Minibinder design against an Asgard ACT domain-containing protein

A cysteine at the end of a beta strand marked the binding site on the target, an ACT domain-containing protein from the Asgard group. A helix and several loops lay alongside. All structures and outcomes here were computed, and none was checked by experiment.

Target sequence: MHRRREAISVAGLTKGMIADVKKQQQIRLPDELFNNPNLEGMKAAMVIYFENSGEIRLIPMMRDGGARVRLEVEKVNPALMQTMTRLFKQHDLKVLFTTGFCYEQNRCIYEVYFAADSLEKKEKDIRDTISEIPGLYNSEFEILTIGAEW

Starting 65-residue minibinder: MYEYKTYELYDDDGEYLATVELHLDEKPPFAVILDKDDDTHAFYDVKKNTILVFVDDDVYVFEVE

Computed backbone of the complex, before any changes:
Amino acid sequence: MHRRREAISVAGLTKGMIADVKKQQQIRLPDELFNNPNLEGMKAAMVIYFENSGEIRLIPMMRDGGARVRLEVEKVNPALMQTMTRLFKQHDLKVLFTTGFCYEQNRCIYEVYFAADSLEKKEKDIRDTISEIPGLYNSEFEILTIGAEW
Amino acid sequence: MYEYKTYELYDDDGEYLATVELHLDEKPPFAVILDKDDDTHAFYDVKKNTILVFVDDDVYVFEVE
């Protein structure tokens, strides 16, 4: 029997702000954030927008590049997931955020946002591995350039 | 407020598997895994209304109420 429980979020000491975004659609991160030792080495933040709910997540990046992969496959199985895990490990890709769902006819979408150093040197090998996935209907591999707008 | 549920998921032996957010108000709806490890994966199956969790060679299925 499988169990499910709603998790209760536990917050520690917090700080908050209200940003004025009307002029330039920009948010200035407070200087104190960059003095936090838990964020040592932070080089950028990945911004992920949930289009229907309006949620925005900022995920610290400790690497100099980032990317998004979107896979549309006939079905998901352990072999596919192990292939993705090996891809991440072989190239030292830091997974920051994933989404997954399956709909009618066992068609599934898997998205991965990751950070990596020297991503341009890894791009061909990553694309080659993805292109060989059995049952792949479509794939998108998008390099996310620091400072580029959607 | 954002409206999603967070689930702590366990196998039949009570071993922890994953913590998953279920975003039913997104289009399409989807699952987000909260674990920092890259070896556990989660999917929401819209047709069956279940959460799929992949750990190593195994797949676990959880019904959403």

At the start, the binder's third and fourth strands made backbone hydrogen bonds with the target's Gly100 and that cysteine, Cys102. Each mutant was made from the best design so far, called the parent sequence, and compared with it.

The first mutant, Phe43Asn with Glu65Met, was expected to hurt binding severely. In the binder's fourth strand, Phe43 had rested against target Val76, Met81, Gly100, Phe101 and Tyr110, while terminal Glu65 only grazed the target. The mutant could not be placed reliably. A small polar amide was probably a poor substitute for a ring among these nonpolar groups.

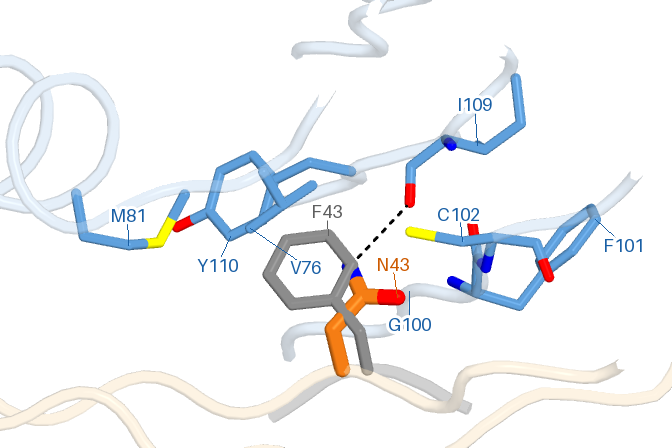
Phe43Asn near target Val76, Met81 and Tyr110, with the old side chain gray, the new one orange and target residues blue. The close-ups each come from a single predicted structure, whose polar contacts are dashed; some don't hold up in repeat predictions, and the text doesn't count them.

Glu26Lys, Ala42Ser and Leu52Val together were expected to hurt. The binder's loop residue Glu26 had touched target Phe50 and hydrogen-bonded to Asn52 and Ser53; lysine only leaned on Ser53, and the pose shifted. Strand positions 42 and 52 had little contact before or after. The likeliest cause was the loss of a carboxylate able to accept the target loop's hydrogen bonds.

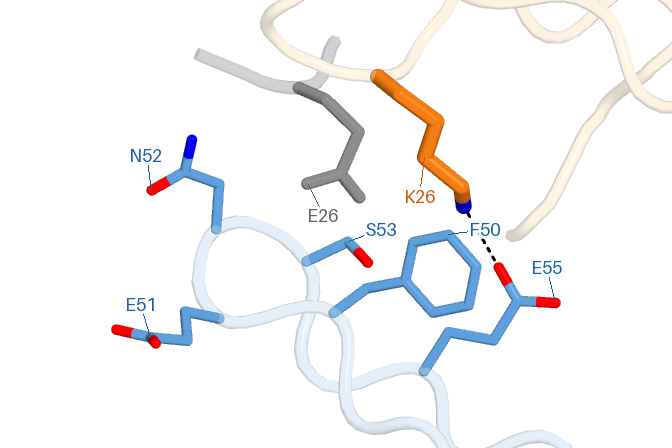
Glu26Lys beside target Phe50, Asn52 and Ser53.

No real change was predicted for Lys27Arg with Phe62Gln, and the parent sequence stayed. Arginine in the binder's loop kept lysine's packing and backbone hydrogen bond with target Asn52. In the sixth strand, Gln62 gave up phenylalanine's contact with target His2, which was apparently dispensable.

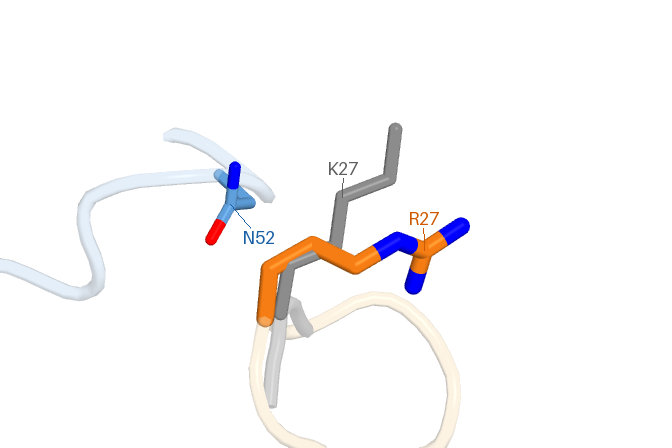
Lys27Arg next to target Asn52.

Pairing Phe43Met with Leu52Tyr was expected to hurt. Methionine retained most of the phenylalanine's neighbours but missed target Met81, and Tyr52 lost leucine's faint contact with target Val76 and Cys102. A flexible chain may have filled the hydrophobic space at binder position 43 less well than a flat ring.

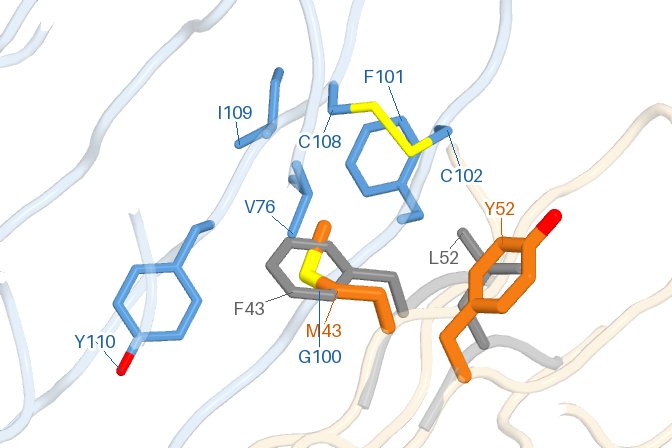
Phe43Met and Leu52Tyr with target Val76, Cys102 and Tyr110.

Leu9His with Phe43Trp was expected to hurt badly. Leu9, in the binder's first strand, had lain against target Arg4, and the mutant had no dependable bound structure. Tryptophan may have been too bulky for the space Phe43 occupied, although the histidine could have contributed.

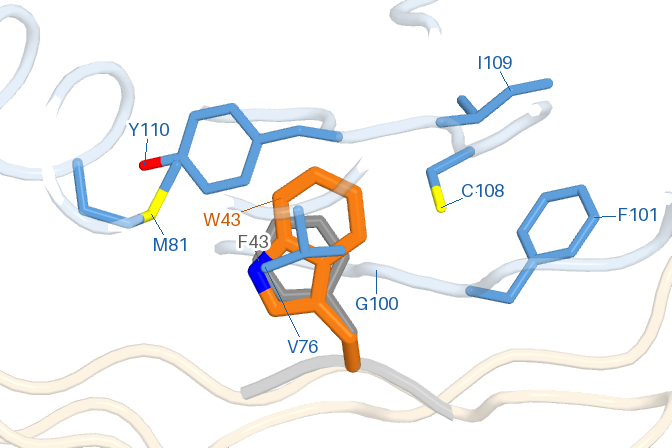
Phe43Trp among target Val76, Met81, Phe101 and Tyr110.

Tyr4Asn, His41Phe and Asp45Phe were expected to help, and this mutant became the parent sequence. In the binder's fourth strand, His41 had touched target Met81 and hydrogen-bonded to Thr85 and Tyr110. Phenylalanine traded those bonds for packing against Met81, Met84, Phe88 and Tyr110. Phe45 kept aspartate's contact with target Cys102 and also reached Glu104 and Gln105, while loop residue Asn4 lost tyrosine's marginal contacts. Burying more nonpolar surface and removing an acid near Glu104 could both have mattered, but neither ring was tested alone.

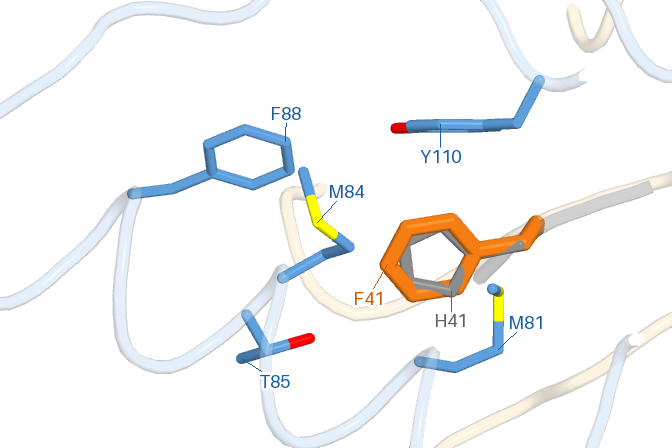
His41Phe with target Met81, Met84, Thr85, Phe88 and Tyr110.

A large penalty was predicted for Glu8Leu, Lys27Glu and Glu63Asn. In the parent sequence, strand residues Glu8 and Glu63 had little or no contact, and Lys27 lay against target Asn52. No convincing complex emerged, so contacts could not explain the result. One possibility was repulsion between the new Glu27 and target Glu51 or Glu55.

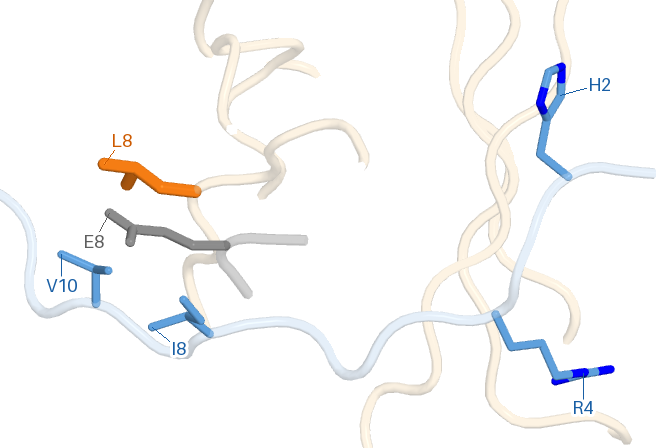
Glu8Leu near target His2 and Arg4.

Asp38Glu, Phe45Trp and Glu63Ala were expected to hurt greatly. The binder's loop residue Asp38 had a backbone hydrogen bond to target Thr85 and touched Phe88 and Lys89; glutamate kept none of this. Trp45 held on to target Cys102 but lost Glu104 and Gln105, suggesting that the larger ring fitted poorly. Position 63 remained out of contact.

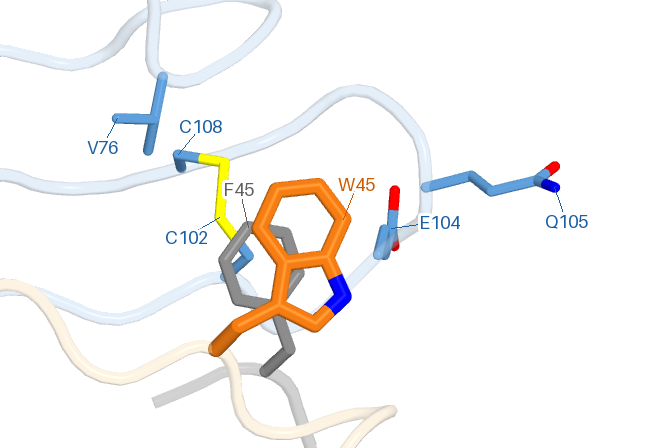
Phe45Trp beside target Cys102, Glu104 and Gln105.

Ile33Gln with Val46Met was expected to help, and both replacements were carried forward. In the binder's third strand, Ile33 had only brushed target Thr98, whereas Gln33 paired with it backbone to backbone. Nearby, binder Leu34 gained contact with target Phe97, and Asp35 formed a salt bridge with Lys94. Loop residue Met46 had the same partners as valine, target Phe101, Cys102 and Tyr103. The benefit therefore seemed to come from closer strand pairing.

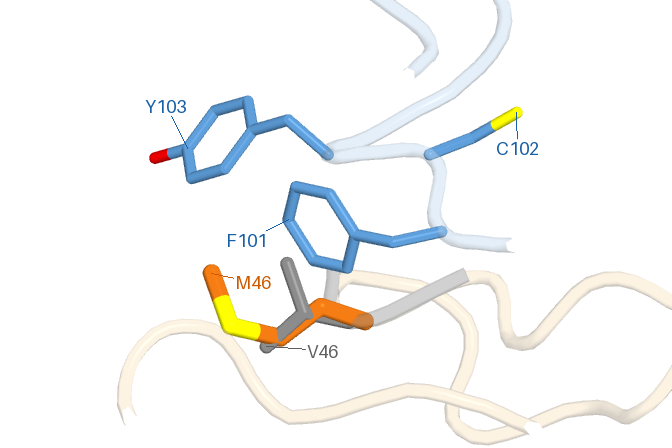
Val46Met with target Phe101, Cys102 and Tyr103.

His23Arg with Met46Ala was expected to make little difference and was not kept. In the binder's second strand, Arg23 preserved histidine's contact with target Phe50 and added a hydrogen bond to Ser53 and a salt bridge to Glu55, but approached the like-charged Arg57. Ala46 kept the backbone bond to target Cys102 while losing the packing on Phe101 and Tyr103. Gains and losses may have cancelled.

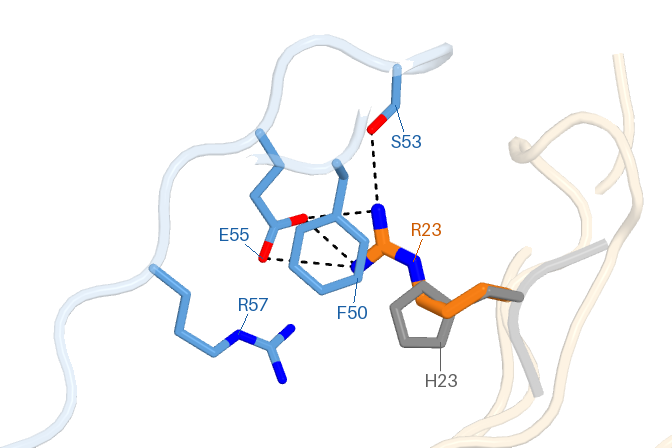
His23Arg among target Phe50, Ser53, Glu55 and Arg57.

His23Phe and Ala31Asp, by contrast, were expected to hurt severely. Phe23 left target Phe50 for Ser53 and Glu55, and binder Glu26 lost its bonds to the target loop's backbone. In the third strand, Asp31 exchanged alanine's backbone pairing with target Gly100 for other hydrogen bonds to Thr99 and Gly100. A charged group plausibly disturbed the close fit between the strands.

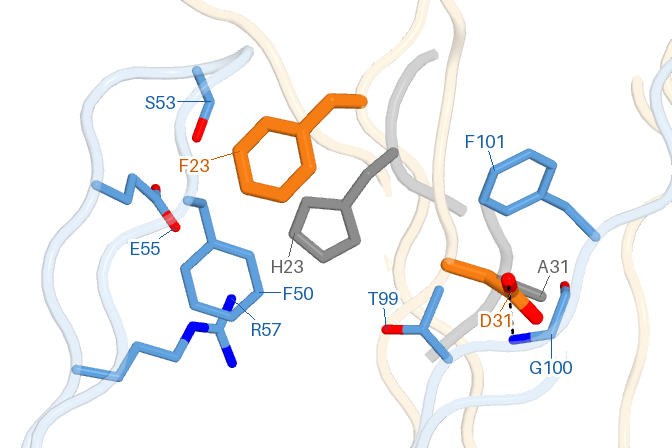
Ala31Asp and His23Phe with target Phe50, Glu55, Thr99 and Gly100.

The prediction for Asp38Glu with Tyr44Trp was that it would hurt. This time Glu38 matched aspartate's contacts with target Thr85 and Lys89. In the fourth strand, Trp44 kept the backbone bonds to target Gly100 and Cys102 and added contact with Phe101. These local contacts did not explain the decline, though elsewhere binder Leu34 and Asp35 parted from target Phe97 and Lys94.

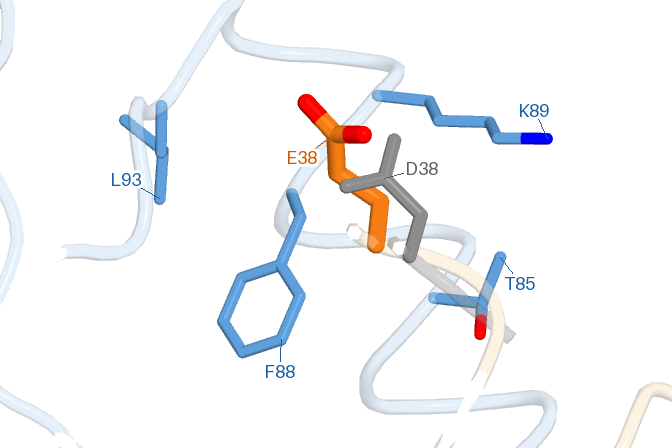
Asp38Glu near target Thr85, Phe88 and Lys89.

Leu34Phe with Asp57Pro was expected neither to help nor to hurt, leaving the parent sequence in place. The third-strand leucine had packed against target Phe97, which the larger ring only skimmed. Loop residue Pro57 lost aspartate's hydrogen bond to target Gln82, but binder Asp56 took over that role, perhaps compensating.

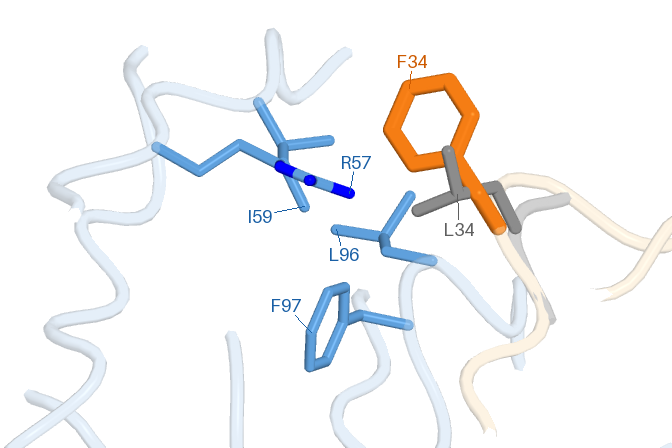
Leu34Phe near target Arg57, Ile59, Leu96 and Phe97.

Asp35Glu, Phe41Tyr and Tyr44Glu were expected to hurt heavily. They altered the binder's salt bridge to target Lys94, its ring against the target helix and a residue pairing with Gly100 and Cys102. With no reliable placement, blame could not be assigned. Tyrosine's hydroxyl may have crowded target Met84 and Phe88, and glutamate generally favors strands less than tyrosine does.

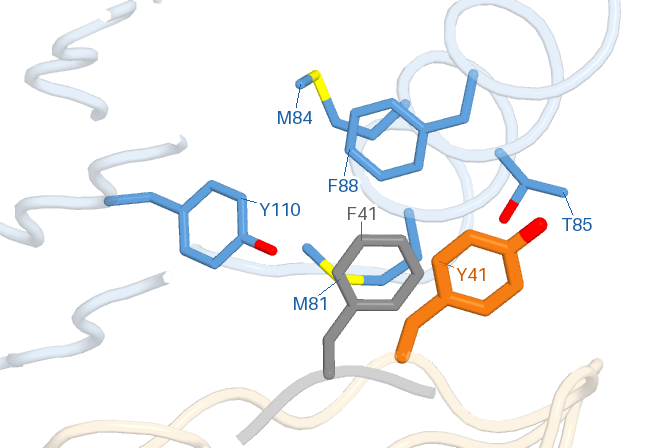
Phe41Tyr laid onto the earlier design's pose, with target Met81, Met84, Phe88 and Tyr110.

Phe41Leu, Tyr44Val and Phe45Tyr were also expected to do serious harm. All lay in the binder's fourth strand, and again the bound structure was uncertain. Leucine might have covered less of the target helix than Phe41, and a hydroxyl might have spoiled the fit of Phe45 among target Val76, Cys102, Glu104 and Gln105.

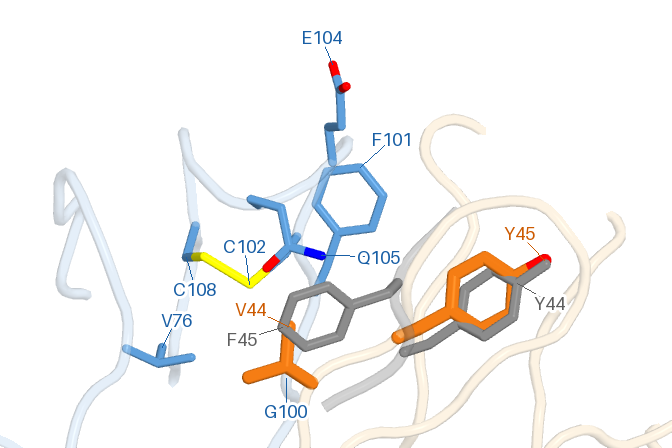
Phe45Tyr and Tyr44Val laid onto the earlier design's pose, with target Val76, Gly100, Cys102 and Glu104.

Tyr10Asp with Val32Ala was expected to help and gave the next parent sequence. Binder position 10, in the first strand, had no lasting contact either way. In the third strand, Ala32 touched target Phe97 as valine had. New backbone hydrogen bonds joined binder Gln33 to target Thr98 and Lys36 to Val95, although Asp38 lost its bond to Thr85. The smaller side chain may have let the strands settle closer, but its effect was not isolated.

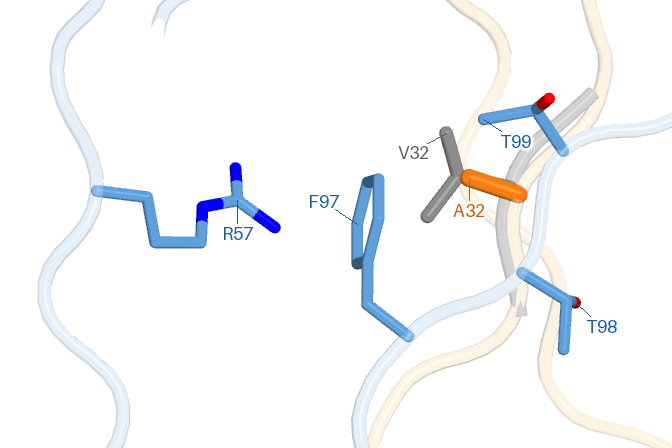
Val32Ala beside target Phe97, Thr98 and Thr99.

Gln33Pro with Ala42Pro was expected to hurt. Pro33 touched target Thr98 but lost glutamine's backbone bonds to it, and the pairing of binder Asp35 and Lys36 with target Leu96 and Val95 also disappeared. Position 42 still only grazed target Gly100. Proline lacks a backbone NH, which probably interrupted the sheet.

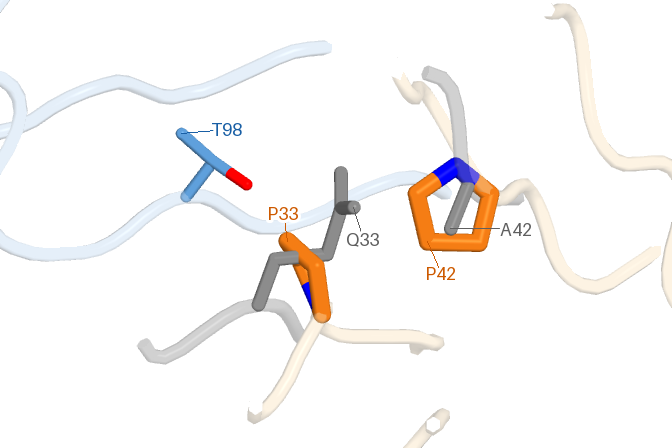
Gln33Pro and Ala42Pro with target Thr98.

The best design overall was the Tyr10Asp and Val32Ala mutant, which also carried Tyr4Asn, Ile33Gln, His41Phe, Asp45Phe and Val46Met. Its interface was modelled with confidence and was predicted to be far better than that of the starting design.

Final sequence: MYENKTYELDDDDGEYLATVELHLDEKPPFAAQLDKDDDTFAFYFMKKNTILVFVDDDVYVFEVE

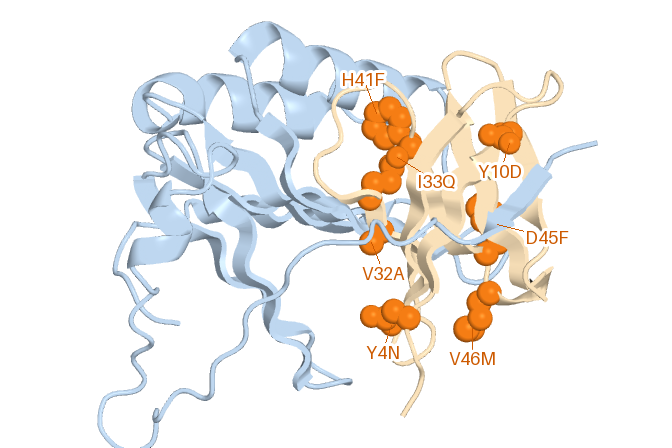
The final complex, with the target pale blue, the binder pale orange and side chains that differ from the start as orange spheres.

Overall, the predictions favored extensive backbone pairing with the target: binder positions 31, 33, 35 and 36 along target Val95 to Gly100, and positions 44, 46 and 47 along Gly100 to Tyr103. Small alanines at binder positions 31 and 32 and glutamine at 33 suited this arrangement. Phenylalanine was favored at binder position 41 against target Met81, Met84, Phe88 and Tyr110, at 43 against Val76, Phe101 and Tyr110, and at 45 against Cys102, Glu104 and Gln105. At the polar edge, the best design kept binder Glu26 bonded to target Asn52 and Ser53, and Glu21 paired with Arg57. Binder positions 23 and 27 tolerated arginine.

The predictions argued against proline in the pairing strands, aspartate at binder position 31, charge reversal at 26 or 27, lengthening Asp38, and replacing Tyr44 or the three phenylalanines, even with other aromatics. Because replacements always came in groups, these preferences were inferences, best supported at position 43, where polar, flexible and larger side chains all appeared in mutants expected to bind less well.